# Shaping a minibinder for a MaoC family dehydratase

The target is a MaoC family dehydratase from a Deltaproteobacteria bacterium, or possibly one domain of it: MTWEIDRSAIGQWGPETTLRVEYGKIREFARAIKDDNPAFTGDDALVPPTFLMTVAHWTEGATSGGVRAVKLDMRRLLHGEQEFEYLKPIRAGDVLRIRSRTKDVFEKQGSRGGNMLFVLMESECRNQRDEVVAYSRNTLIMTEGTVKA

The starting binder has 69 residues: MKNLILKARFKVNGEVVDVDLEDITEEEMKEAVKRIPKILGFEFSENQLRFIQYYSSEEYRENGKFKFV

Modelled complex:
Amino acid sequence: MTWEIDRSAIGQWGPETTLRVEYGKIREFARAIKDDNPAFTGDDALVPPTFLMTVAHWTEGATSGGVRAVKLDMRRLLHGEQEFEYLKPIRAGDVLRIRSRTKDVFEKQGSRGGNMLFVLMESECRNQRDEVVAYSRNTLIMTEGTVKA
Amino acid sequence: MKNLILKARFKVNGEVVDVDLEDITEEEMKEAVKRIPKILGFEFSENQLRFIQYYSSEEYRENGKFKFV
């Protein structure tokens, strides 16, 4: 099977998206995951660490040229791995500038199976002071054959 | 439906903690949370680990929305 890969897109950052970290968003997320830590409450509430996983990557609908290097086929998705790198705290009132890329794509042949495709994706979050506060990285592993439920 | 096998890596102030979320028990989650550094104002909990599992789930992939049920 030949994978459809746009290698010119690998490593290239997509367009920047802005996310205002409103206190209401923090409270909605914390309640939804049933995390009542008081650190997520008040005028300078901290952001729950996993909050950015959804809003920056999925709910904003941001698709960079980099994240389009590979057309994903969920039927062939074997599994994914998630990495978070935290550099500075994020609080209510911060304005995040988020950009994403396909960091790397490579093939690996399994000893028991067919060819596997590793797709490494990365989102960079900077705050209103242009400081990098976090990275979110996701590795997707896909197989040549479909993965049936 | 089955969740994807998920390994989560947390890098905080140079420290790296890996958590294997596949078939993790409630007791194992509590222990894993204790290993994640609590510096730089980042507060993890078992419920946040459950969110990572949900985010990787087939239900989330098909619906495309944040949802805890």

The binder's first strand pairs with the target's strand from Gln82 to Tyr86. Its second helix and nearby loops cover a largely hydrophobic patch of target Phe29, Ile33, Pro49, Thr50 and Met53, bordered by Asp35. Every structure and binding outcome here is a prediction, with no experiment behind it. Each candidate mutates the parent sequence, meaning the best binder so far.

## The paired strand and its neighbours

Candidate 1 carries Ala8Leu, Glu43Met, Phe44Leu and Ile52His, and predicted affinity falls sharply. No reliable bound arrangement emerges. Binder Ile52 had rested against target Thr50, Met53 and Phe84, where a polar histidine may fit poorly, but any of the mutations could be responsible.

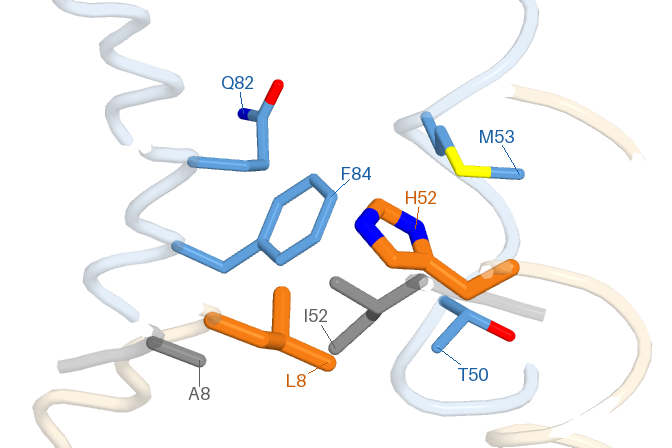
Ile52His and Ala8Leu near target Thr50, Met53, Gln82 and Phe84, with old side chains gray, new ones orange and target residues blue. Here and below, any dashes link polar atoms that lie close in one sampled model; the text goes by what most predictions agree on, which may be fewer bonds.

Candidate 2 combines Lys7Leu, Gly41Val, Tyr60Trp and Arg61Tyr, which are predicted to weaken binding greatly. The binder's placement is again uncertain. Its Lys7 had lain against target Glu81, so losing a positive charge there may contribute.

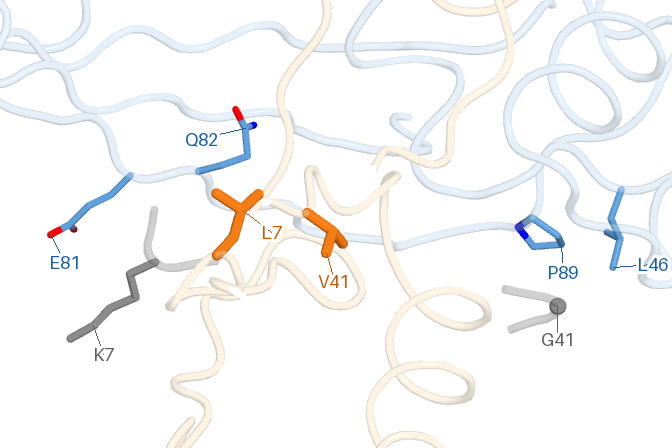
Lys7Leu and Gly41Val, laid onto the parent's pose, near target Leu46, Glu81, Gln82 and Pro89.

## The second helix

With Gln48Asn and Tyr55Leu in candidate 3, the modelled interaction gets weaker. The shorter Asn48 keeps a hydrogen bond to target Thr50 but no longer reaches Asp35 or Ile33. Binder Leu55 meets target Met53 as tyrosine did.

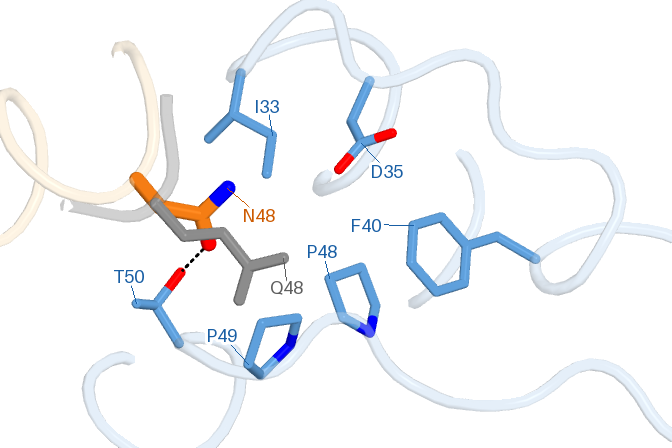
Gln48Asn among target Ile33, Asp35, Pro49 and Thr50.

Candidate 4 introduces Ile52Asn and Phe68Leu, and predicted affinity drops steeply. Asn52 retains target Met53 but loses Thr50 and Phe84, while Leu68 only grazes target Ala32. Both mutations remove hydrophobic surface, a plausible cause.

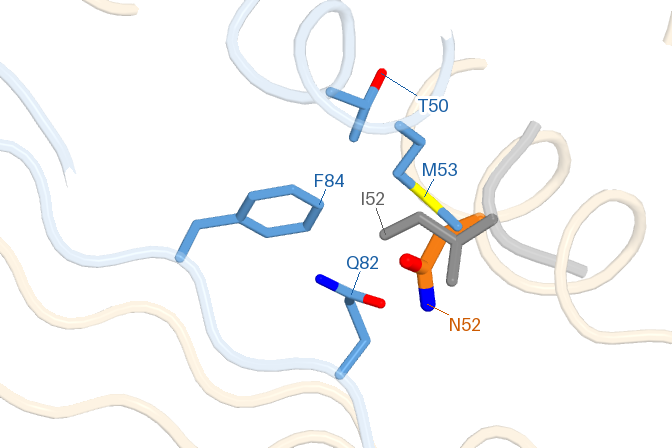
Ile52Asn beside target Thr50, Met53 and Phe84.

Candidate 5 pairs Ile5Phe with Gln48Asn and is predicted to strengthen binding, so it becomes the parent sequence. This time Asn48 hydrogen-bonds to both target Asp35 and Thr50, and binder Leu40 gains target Pro49 and Tyr86. Phe5 only brushes the target. Given candidate 3, the effect of Asn48 seems to depend on its context.

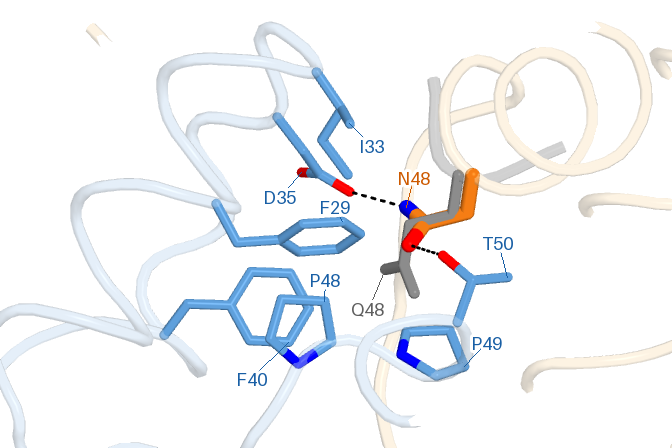
Gln48Asn near target Asp35, Pro49 and Thr50.

In candidate 6, Ala8Gly, Tyr55Leu, Ser56Ala and Asn63Glu make the modelled interaction much weaker. Ala56 cannot form serine's hydrogen bond to target His79, and binder Leu40 loses its new contacts. Glycine may also loosen the paired strand, though no single cause is isolated.

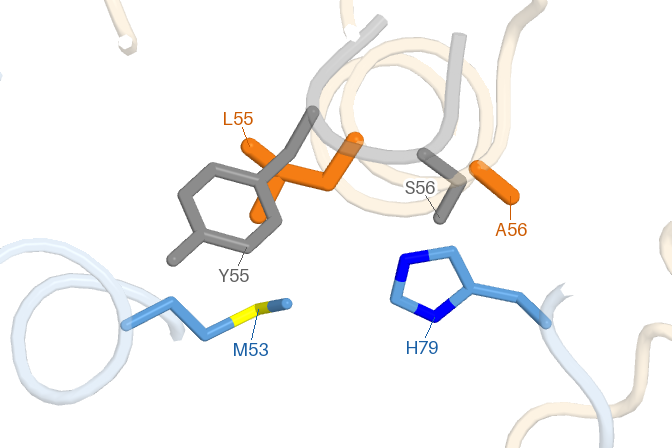
Tyr55Leu and Ser56Ala beside target Met53 and His79.

## The hydrophobic patch and flanking loops

Candidate 7 brings Phe5Lys, Asn48His, Phe66Leu and Phe68Lys, and predicted affinity falls. His48 preserves both hydrogen bonds. Binder Phe68, however, had nestled among target Glu28, Phe29, Ala32, Thr54, His57 and Trp58, and lysine holds none of them. That partly aromatic surface probably suits a ring better.

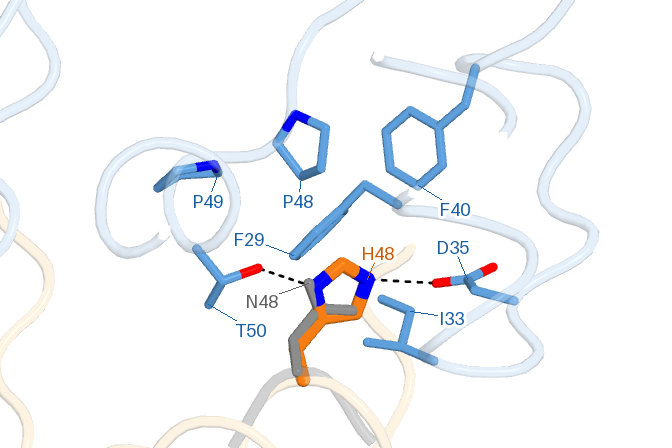
Asn48His among target Ile33, Asp35, Phe40 and Thr50.

Lys11Asn, Asn48Glu, Phe51Thr and Phe68Leu, together in candidate 8, are predicted to weaken binding. The binder shifts, and its Glu48 sits near the similarly negative target Asp35. Thr51 loses target Phe29, Met53 and Thr54, and Leu68 covers less than phenylalanine did. Asn11 keeps the strand's backbone hydrogen bonds.

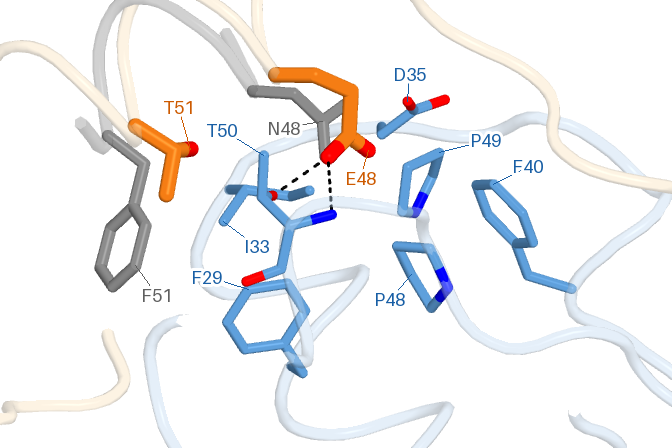
Asn48Glu and Phe51Thr near target Phe29, Ile33, Asp35 and Thr50.

For candidate 9, with Phe42Tyr, Phe51Leu, Tyr55Leu and Lys67Pro, predicted affinity rises, and all four are carried forward. Tyr42 adds target Ala39 to its contacts with Phe40, Leu46 and Pro49. Leu51 and Leu55 keep hydrophobic contact with the patch, and Pro67 may stiffen its loop. Tyr55Leu also appeared in two losing candidates, so it need not be harmful in itself.

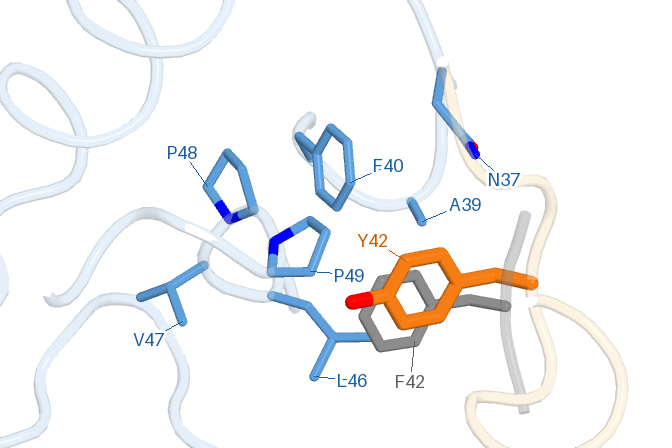
Phe42Tyr beside target Ala39, Phe40, Leu46 and Pro49.

Candidate 10 makes Glu22Ser, Pro37Gly, Glu43Lys and Ser56Ala; the modelled interaction gets stronger, giving a new parent sequence. Binder positions 22 and 37 lie off the interface, Lys43 keeps a backbone hydrogen bond to target Asn37, and Ala56 still meets target His79. Binder Asn3 gains a hydrogen bond to that histidine's backbone, but the contacts explain little of the gain.

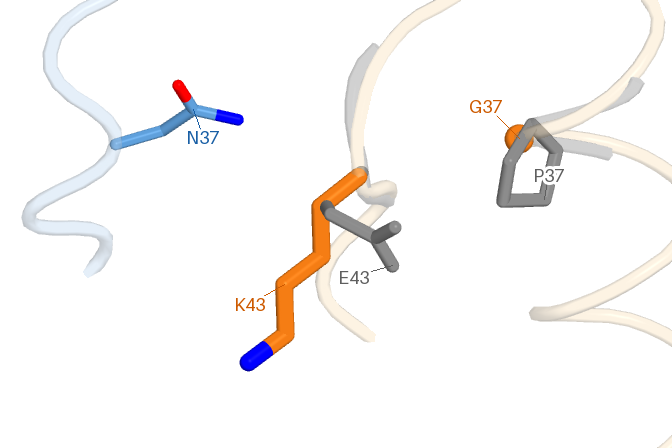
Glu43Lys and Pro37Gly, shown with target Asn37.

Candidate 11 contains Phe10Trp, Phe44Trp, Ile52Tyr and Phe66Gln, and is predicted to weaken binding substantially. Trp10 adds target Tyr86, while Trp44 stays on Pro49. Tyr52 trades target Thr50 for a hydrogen bond to His79, and Gln66 leaves target Thr54. Three larger rings may crowd the interface.

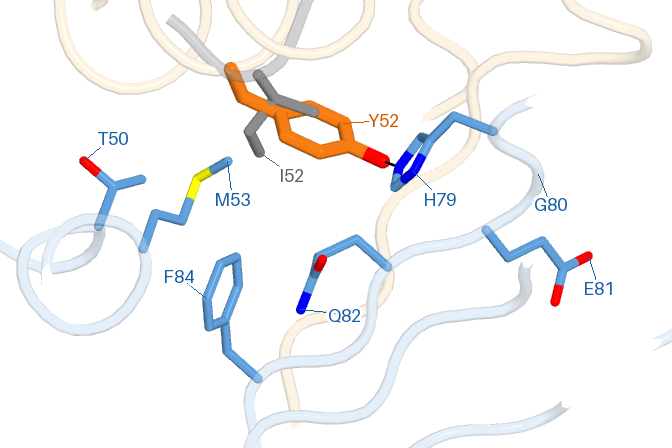
Ile52Tyr among target Thr50, Met53, His79 and Gln82.

With Lys11Phe, Asn48Arg, Phe66Met and Phe68His in candidate 12, predicted affinity plunges. Arg48 forms a salt bridge with target Asp35, and Phe11 and Met66 keep their predecessors' contacts, but His68 only skims target Phe29 and Ala32. An attractive new charge pair does not guarantee an overall gain.

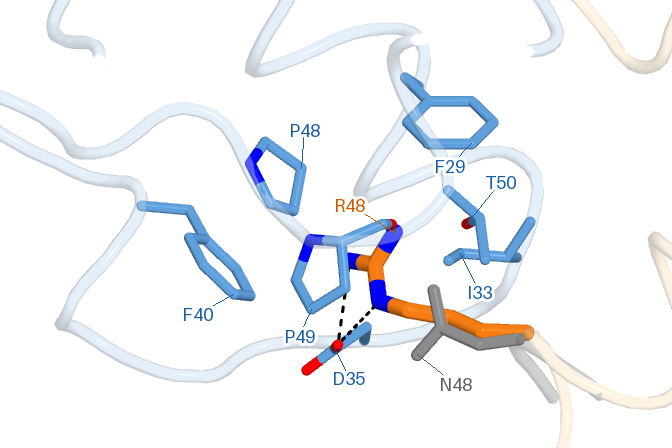
Asn48Arg near target Ile33, Asp35, Pro49 and Thr50.

Candidate 13, Phe44Met with Arg50Lys, leaves predicted affinity essentially unchanged, and the parent sequence stays. Met44 covers target Pro49 as phenylalanine did, suggesting that a ring is optional here. Binder position 50 has no lasting contact with either side chain.

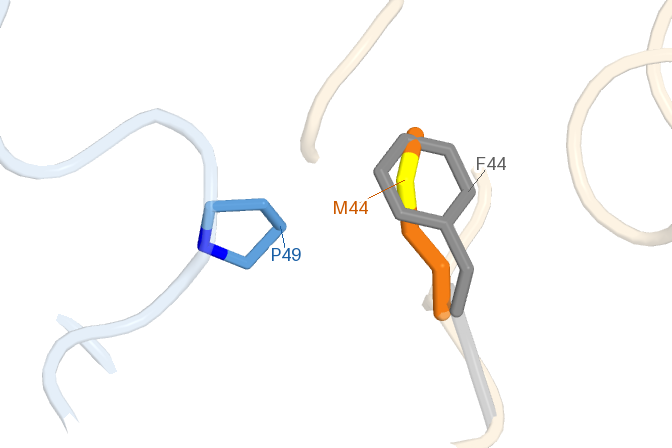
Phe44Met beside target Pro49.

## The binder's N-terminus and the interface rim

Leu4Lys and Val33Ser, in candidate 14, are predicted to strengthen binding and enter the parent sequence. Neither position holds a stable target contact, before or after. Elsewhere, binder Arg9 gains target Glu81, and Phe68 regains target Glu28 and Trp58. The benefit is presumably indirect.

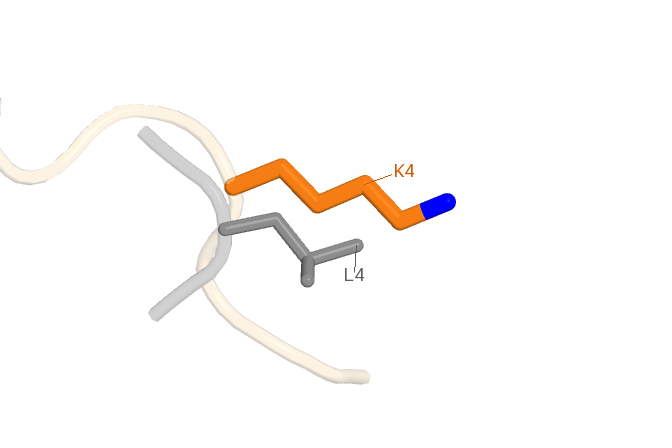
Leu4Lys, with no target residue close enough to be drawn.

Candidate 15 tries Phe5Trp, Asn13Leu, Asp18Glu and Phe68Trp; the modelled interaction stays about as strong, and the mutations are not kept. Trp5 adds target Phe118 to Leu78, Met116 and Ile141, and Leu13 adds target Leu87. Trp68 loses target Glu28, His57 and Trp58, while Glu18 remains near the negative target Glu81. Gains and losses may cancel.

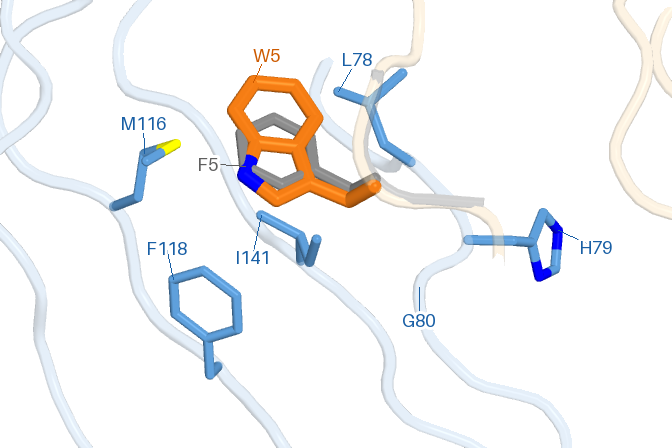
Phe5Trp among target Leu78, Met116, Phe118 and Ile141.

Candidate 16 has Asn3Tyr, Val12Arg, Tyr42Leu and Leu51Met, and predicted affinity falls a long way. Tyr3 gives up target Leu78 and the hydrogen bond to His79. Leu42 keeps target Pro49 but loses Phe40 and Leu46. Binder Asn13 also unpairs from target Tyr86, and these losses apparently outweigh Met51 reaching target Ile33.

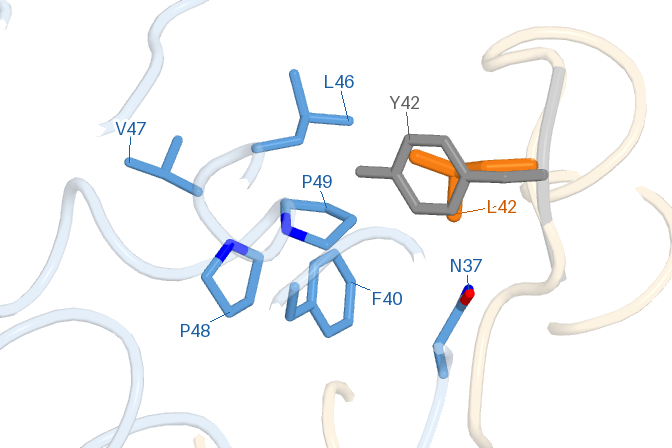
Tyr42Leu near target Phe40, Leu46 and Pro49.

In candidate 17, Leu6Lys and Phe44Tyr make the modelled interaction far weaker. Binder Leu6 had leaned on target His79, which lysine hardly reaches. Tyr44 still meets target Pro49, although its hydroxyl may be awkward to bury there. The two effects cannot be separated.

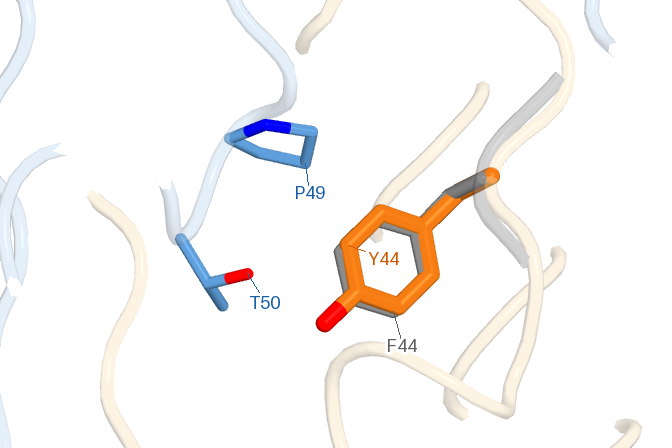
Phe44Tyr beside target Pro49 and Thr50.

## What the target wants from a binder

The best design is candidate 14, with a confidently modelled interface and much higher predicted affinity than the start: MKNKFLKARFKVNGEVVDVDLSDITEEEMKEASKRIGKILGYKFSENNLRLIQYLASEEYRENGKFPFV

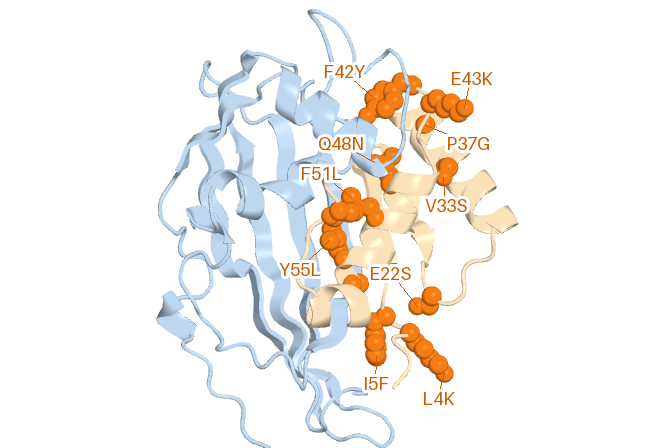
The final complex, with the target pale blue, the binder pale orange and side chains that differ from the start as orange spheres.

The predictions favor a binder strand, residues 7 to 13, hydrogen-bonded to the target's backbone from Gly80 to Tyr86, with binder Arg9 and Lys11 matching target Glu81 and Glu85. Ahead of it, binder Asn3, Phe5 and Leu6 hold the region around target Leu78 and His79.

They also favor hydrophobic cover for the patch: binder Phe10, Tyr42 and phenylalanine or methionine at 44 around target Pro49, then Leu51, Ile52 and Leu55 over target Phe29, Thr50 and Met53. Binder position 48 suits a neutral side chain that hydrogen-bonds to target Thr50, and Phe66 and Phe68 complete the cover near target Thr54 and Trp58.

Most mutations came in groups, so the cautions are tentative. The predictions argue against replacing binder Ile52 with polar or bulky residues, shrinking Tyr42, putting a small or polar side chain at 68, introducing lysine at 6, or placing a negative charge next to target Asp35.